The target is a carrier domain-containing protein from Actinomycetes, and the sequence used here may represent a single domain of it. Its binding site is a mostly helical surface, with exposed hydrophobic side chains accompanied by polar and charged ones.

Target sequence: MSSETGTPAVDGAETATEKTVAEVWVEVLKKDTFSTSDDFFAVGGNSMLATLATYKLREKFDKELPLMMVFENPTVTELAKAIDEFVAGDE

The starting design, a 78-residue minibinder: QRRRRRRRRRLLREMKAIYQEFFEENGTTFENLDEDDFMDFLRRKFKEENDIDLSDEKARRQARIMIELYRENREFFQ

In silico complex, binder last:
Amino acid sequence: MSSETGTPAVDGAETATEKTVAEVWVEVLKKDTFSTSDDFFAVGGNSMLATLATYKLREKFDKELPLMMVFENPTVTELAKAIDEFVAGDE
Amino acid sequence: QRRRRRRRRRLLREMKAIYQEFFEENGTTFENLDEDDFMDFLRRKFKEENDIDLSDEKARRQARIMIELYRENREFFQ
């Protein structure tokens, strides 16, 4: 609570991509007690869960998002931006 | 950034341990990896560690993602 924002990422997401990423994280982490600025790995994520999150995101965006994207962009905000750039640059 | 780079390295080390566990358990290497054996291993790991049941389809996709990760980072994992 104190180290995170007071707004869950699902409710506080500002873009459609952020909302989608937050929803995937809720599914993977089985909780919604994180904000858009919280580090996936600090709130219960691990490398195995990151592969699962990548699979789900690839389905949602119909794009072959690289697994390293999640490792390098471990907040909802950072990952959503990276996804938007990937989708826009790709097609 | 240096923080992102340290974080990436730490997480890749965690993944390396997972690959090594699979290779030892199955007496294999990446070059001889059997996808079905890897799927079974991953299904067990997800169940044991996160209480997640993967269908056959999801397990195959997970296996393919992790195979892809290995190939893209071969220099780190070898």

On the target, Phe41, Met48, Leu49, Leu52, Tyr55, Leu67, Met68 and Phe71 supply the nonpolar surface. Ser47 and Thr51 offer hydroxyl groups, while Asp39, Arg58 and several glutamates offer charges. The binder meets this site with three helices and a loop. All structures and outcomes here are computed predictions rather than measurements, so real binding may differ. Each mutant is made from, and compared with, the best design so far, called the template, and swaps always refer to binder positions.

The first mutant, M15L/K58Q, outperforms the starting design in silico. In binder helix 1, Met15 rests against the target's Ser47, and the branched leucine keeps that contact while also reaching Thr51. In helix 3, position 58 lies against the target's Tyr55 before and after, but glutamine removes a positive charge from beside the target's Lys56. Closer packing and less repulsion are both plausible explanations, and this mutant cannot separate them. Both swaps enter the template.

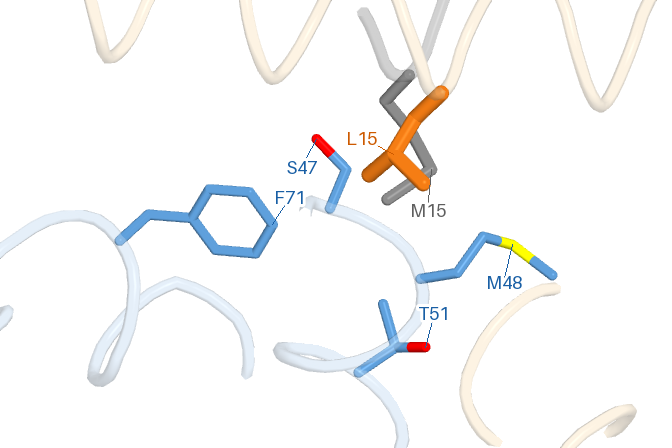
The M15L swap, with the old side chain in gray, the new one in orange, and target residues Ser47, Met48, Thr51 and Phe71 in blue. Only one of the repeated predictions is pictured each time, with dashes for its possible hydrogen bonds; some don't hold up in repeat predictions, and the text doesn't count them.

F46Y/N50L/L69F is predicted to be advantageous. In binder helix 2, Tyr46 gives up phenylalanine's contact with the target's Leu52, but stays against Met48 and hydrogen-bonds to its backbone. Position 50 trades a hydrogen bond to the target's Asn46 for contact with Met48, retaining Leu49. In helix 3, the larger Phe69 covers the target's Phe71 as well as Leu67 and Met68. Fuller coverage of nonpolar surface may explain the gain, though no single swap can be credited. All three are carried forward.

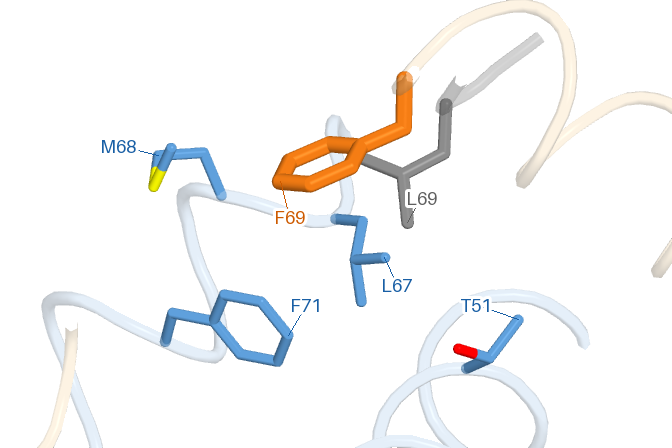
The L69F swap beside target residues Thr51, Leu67, Met68 and Phe71.

R7A gives a much poorer predicted binder. Arg7, in binder helix 1, forms a salt bridge with the target's Asp39 and lies against Phe41, whereas alanine only grazes the target's Phe71. The backbone of binder Leu11 also loses its hydrogen bond to the target's Ser47. In this template, arginine seems useful because it combines a charged tip with a long stem for packing. The swap is dropped.

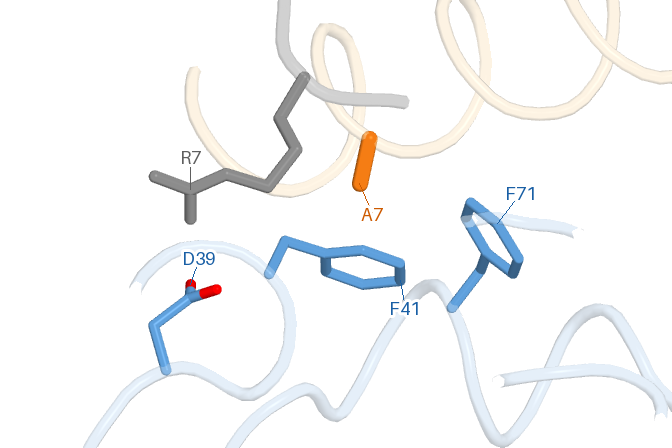
The R7A swap with target residues Asp39, Phe41 and Phe71.

Q78N is predicted to be harmless, with no clear gain. This is the binder's C-terminal residue, and neither amide makes a lasting contact with the target, so shortening it presumably matters little. The template keeps Gln78.

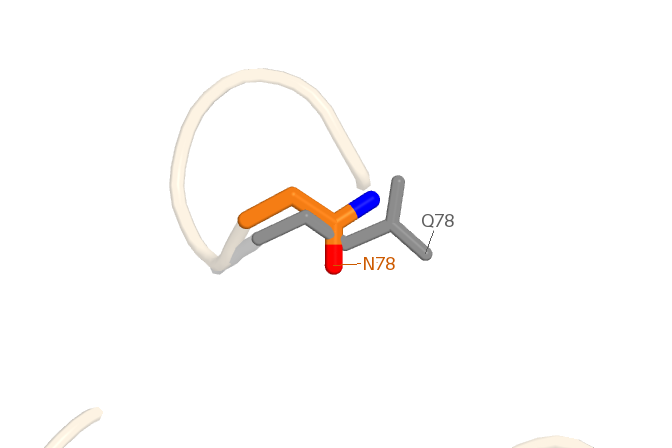
The Q78N swap, with no target residue near enough to be drawn.

With L54G, the design becomes a better predicted binder. Leu54, in the loop between binder helices 2 and 3, only brushes the target's Leu52, and glycine has no stable contact. Elsewhere, binder Lys45 settles against the target's Met48, and binder Gln62 exchanges a hydrogen bond to the target's Leu52 backbone for contact with Tyr55. The local contacts do not explain the gain, but glycine's backbone freedom may let the flanking helices sit more comfortably. This mutant becomes the template.

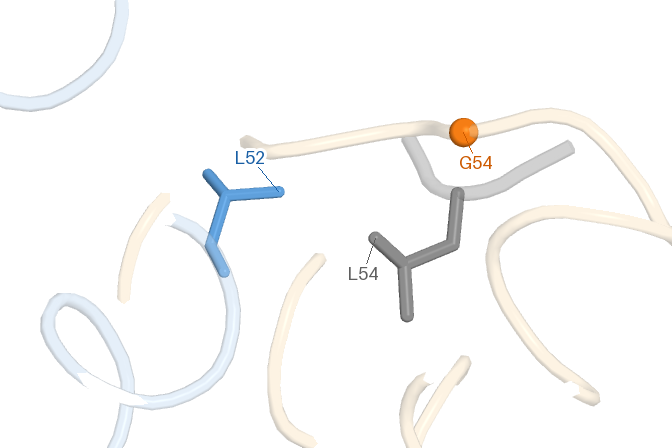
The L54G swap near target residue Leu52.

E49Y/I65E is predicted to be severely damaging. Ile65, in binder helix 3, nestles among the target's Thr51, Thr54, Tyr55, Arg58 and Leu67, and glutamate replaces all that packing with a salt bridge to Arg58. In helix 2, Tyr49 spreads over the target's Met48, Leu49 and Leu52, where glutamate hardly reached Met48. The whole binder shifts, rearranging the salt bridges of helix 1. A charge in a largely nonpolar niche is a likely cause, although the bulky tyrosine may contribute. Neither swap is kept.

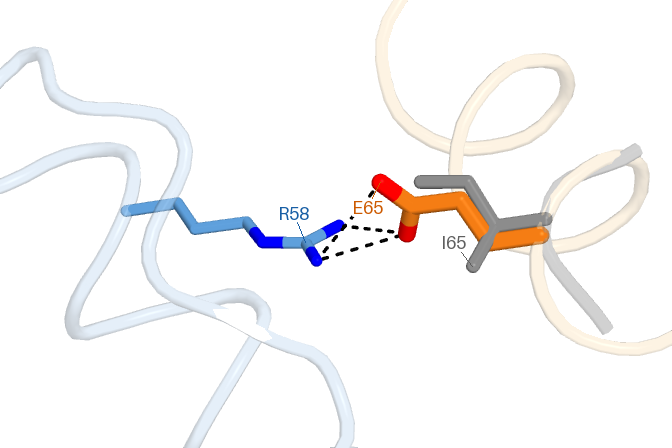
The I65E swap and target residue Arg58, with the old binder superimposed on the new pose.

Q62S performs about as well as the template in silico. Gln62, in binder helix 3, lies against the target's Leu52 and Tyr55, while the shorter serine only skims them and Thr51. Binder Gln58 picks up contact with the target's Leu52, perhaps offsetting the loss. The template is unchanged.

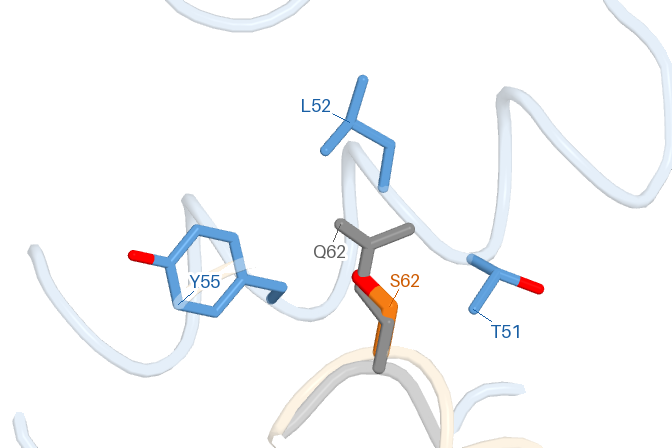
The Q62S swap among target residues Thr51, Leu52 and Tyr55.

Y46Q/Q58N underperforms by a wide margin in silico. Binder Gln46 still touches the target's Met48, but lacks tyrosine's ring and its hydrogen bond to the Met48 backbone. Position 58 moves from the target's Tyr55 to Leu52, and helix 1 loses contacts too. A rigid ring may hold a hydrogen-bonding group in place better than a flexible chain does, but either swap could be responsible. Both are discarded.

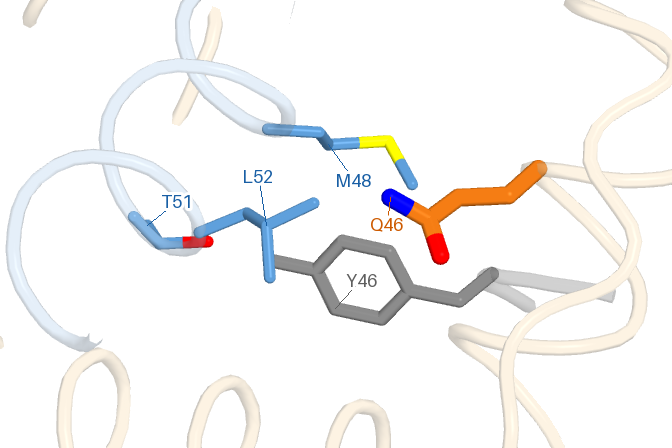
The Y46Q swap with target residues Met48, Thr51 and Leu52.

R7A/L15I/Q58K is predicted to be very harmful. Binder Ala7 loses the target's Asp39 and Phe41. Binder Ile15, branched closer to the backbone, only grazes the target's Ser47 and Leu67, where leucine sat against Ser47 and Phe71. Binder Lys58 stays on the target's Tyr55 but restores the positive charge removed earlier. A looser helix 1 is a reasonable inference, though the effects cannot be separated. The template stands.

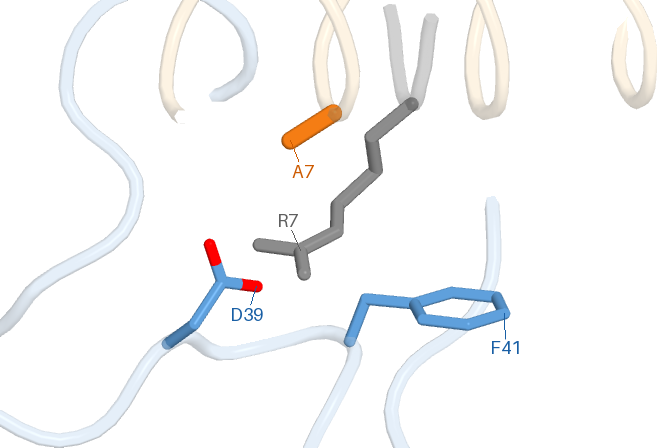
The R7A swap of R7A/L15I/Q58K, with target residues Asp39 and Phe41.

E14L makes a far poorer predicted binder. Glu14, in binder helix 1, rests against the target's Ser47 and hydrogen-bonds to both its side chain and its backbone. Leucine's side chain cannot accept these bonds and makes only glancing contact with the target's Ser47 and Phe71. The salt bridge from binder Arg4 to the target's Glu78 also disappears. The carboxylate probably acts as a polar anchor that positions the helix, and the template retains it.

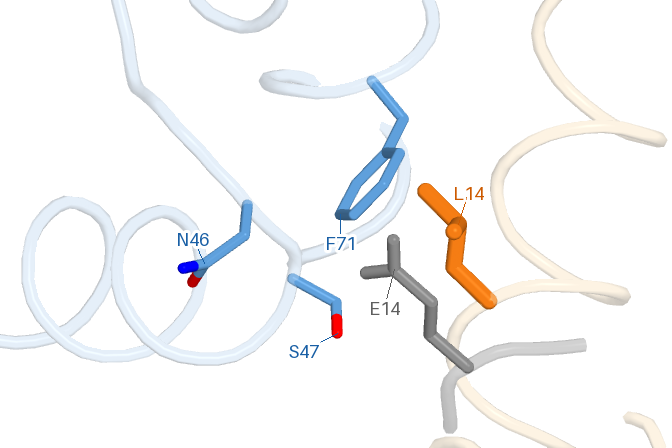
The E14L swap beside target residues Asn46, Ser47 and Phe71.

Q58D underperforms in silico. Aspartate keeps glutamine's contact with the target's Tyr55 and even adds a hydrogen bond to it. However, binder Lys45 parts from the target's Met48, and binder Gln62 from the target's Leu52. The new bond may not repay the lost packing and the cost of stripping water from a charged group. Gln58 stays in the template.

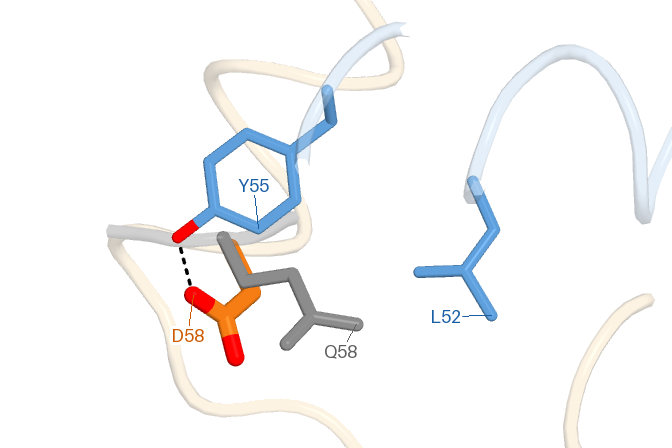
The Q58D swap with target residues Leu52 and Tyr55.

R4S/K45E/E49P is predicted to be harmful. In binder helix 1, Ser4 cannot replace arginine's salt bridge to the target's Glu78. In helix 2, Glu45 loses lysine's contact with the target's Met48, and Pro49, like the glutamate before it, scarcely touches the target. Binder Tyr46 also loses its hydrogen bond. Proline lacks the amide hydrogen that a helix normally uses, so distortion of helix 2 may add to the direct losses. None of these swaps is adopted.

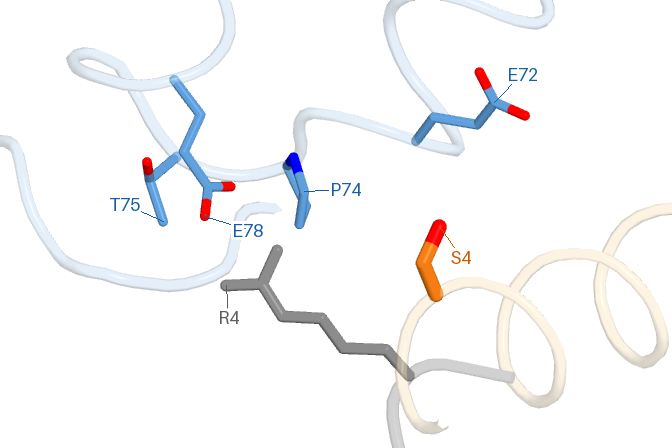
The R4S swap near target residues Glu72, Pro74, Thr75 and Glu78.

R7A/E57K is predicted to be tolerated, coming out about level with the template. Binder Ala7 again gives up the target's Asp39 and Phe41. In helix 3, where Glu57 has no steady partner, lysine forms a salt bridge with the target's Glu59. This bridge might compensate, but the template has also gained Gly54 since R7A was tried alone. The cost of losing binder Arg7 thus appears to depend on context. The pair is not carried forward.

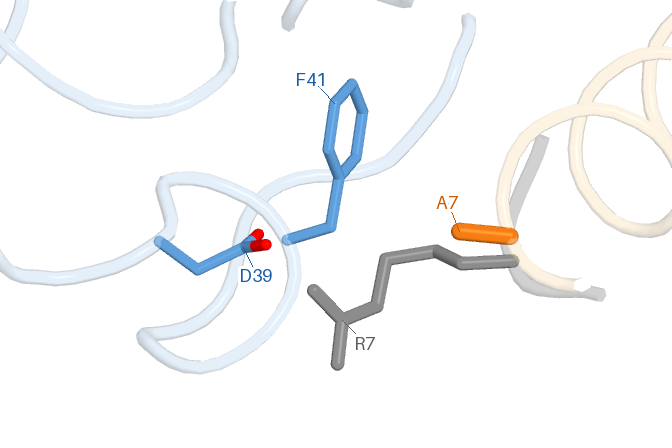
The R7A swap of R7A/E57K, with target residues Asp39 and Phe41.

E57K alone makes no clear difference in silico. The previously unpaired position again bridges to the target's Glu59, while binder Ile52 loses the target's Leu52 and binder Gln62 loses the target's Tyr55. Gains and losses may cancel, and exposed salt bridges often yield little because water competes for both charges. The contacts therefore leave the tolerance of R7A/E57K partly unexplained. The template keeps Glu57.

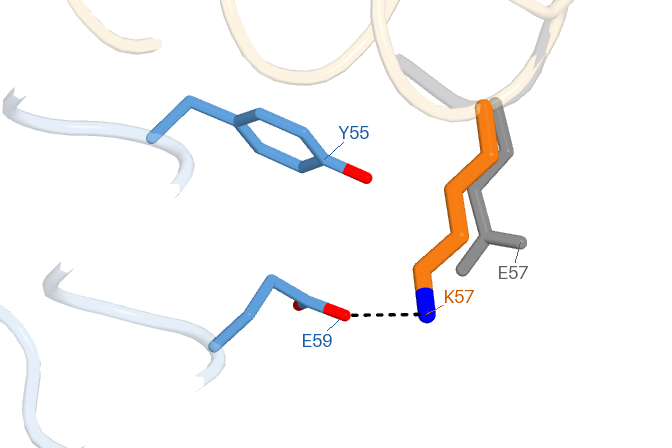
The E57K swap with target residues Tyr55 and Glu59.

E49V/L50Q/M66S is a much poorer predicted binder. Binder Val49 loses a faint contact with the target's Met48. Binder Gln50 keeps the target's Leu49 and gains a backbone hydrogen bond to Lys30, but lets go of Met48. In helix 3, position 66 only brushes the target's Thr51 as either methionine or serine. These modest changes do not fully explain so large a drop, and valine's low helix propensity or lost packing within the binder may contribute. All three swaps are left behind.

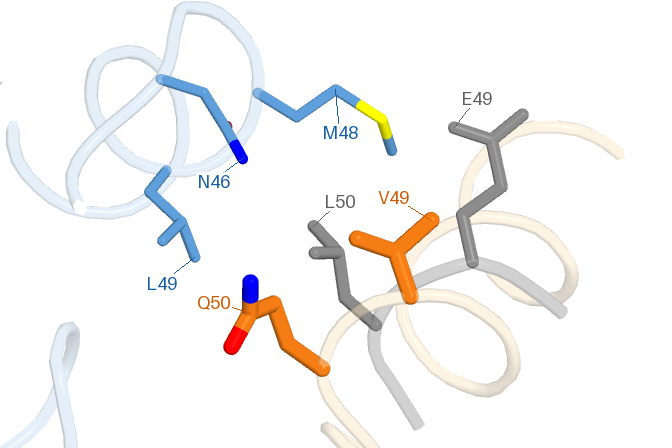
The L50Q and E49V swaps with target residues Asn46, Met48 and Leu49.

Q58N/E68Q is predicted to be damaging. Binder Asn58 stays against the target's Tyr55 and adds a hydrogen bond to it. Further along helix 3, neutralizing Glu68 removes a like charge near the target's Glu64, but also breaks the salt bridge to the target's Arg58. That bridge may outweigh the repulsion, although the shorter side chain at binder position 58 could also be at fault. Neither swap is retained.

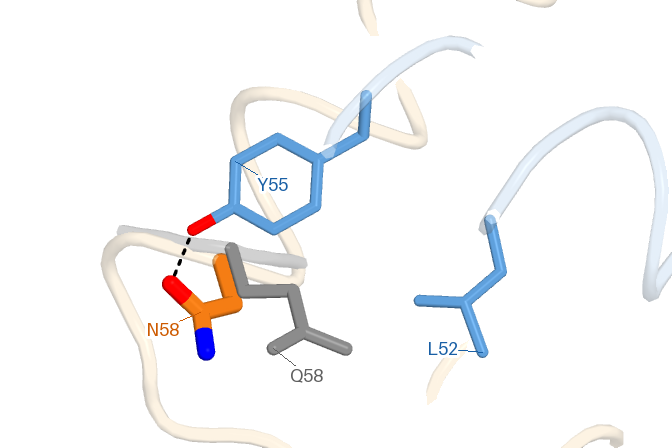
The Q58N swap beside target residues Leu52 and Tyr55.

The best design overall is the template carrying M15L/F46Y/N50L/L54G/K58Q/L69F. It is a far better predicted binder than the starting design, and its interface is modelled with confidence.

Final sequence: QRRRRRRRRRLLRELKAIYQEFFEENGTTFENLDEDDFMDFLRRKYKEELDIDGSDEQARRQARIMIEFYRENREFFQ

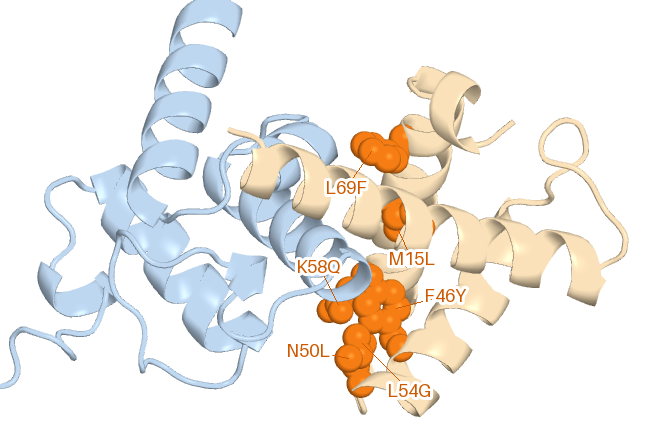
The final complex, with the target in pale blue, the binder in pale orange, and side chains that differ from the start as orange spheres.

Against this target, the predictions favor broad nonpolar coverage secured by well-placed polar bonds. The coverage comes from binder Leu11 and Leu15 near the target's Phe71, binder Ile18 and Leu50 on the target's Met48, binder Ile65 between the target's Tyr55 and Leu67, and binder Phe69 across the target's Leu67, Met68 and Phe71. The favored polar anchors are a glutamate at binder position 14 for the target's Ser47 and a tyrosine at 46 for the target's Met48 backbone. Binder Arg4, Arg7 and Glu68 complement the target's Glu78, Asp39 and Arg58, respectively. Glycine suits binder loop position 54 and neutral glutamine suits 58, while 57, 62 and 78 tolerate the swaps tried.

Many of these preferences rest on combined swaps or on modelled contacts alone. With that caution, the predictions argue against a charge at binder position 65, a polar side chain at 50, leucine at 14, shorter side chains at 58, proline within helix 2 and, in most settings tried, the loss of arginine at 7. They also suggest that a new hydrogen bond or salt bridge is seldom worth giving up existing packing.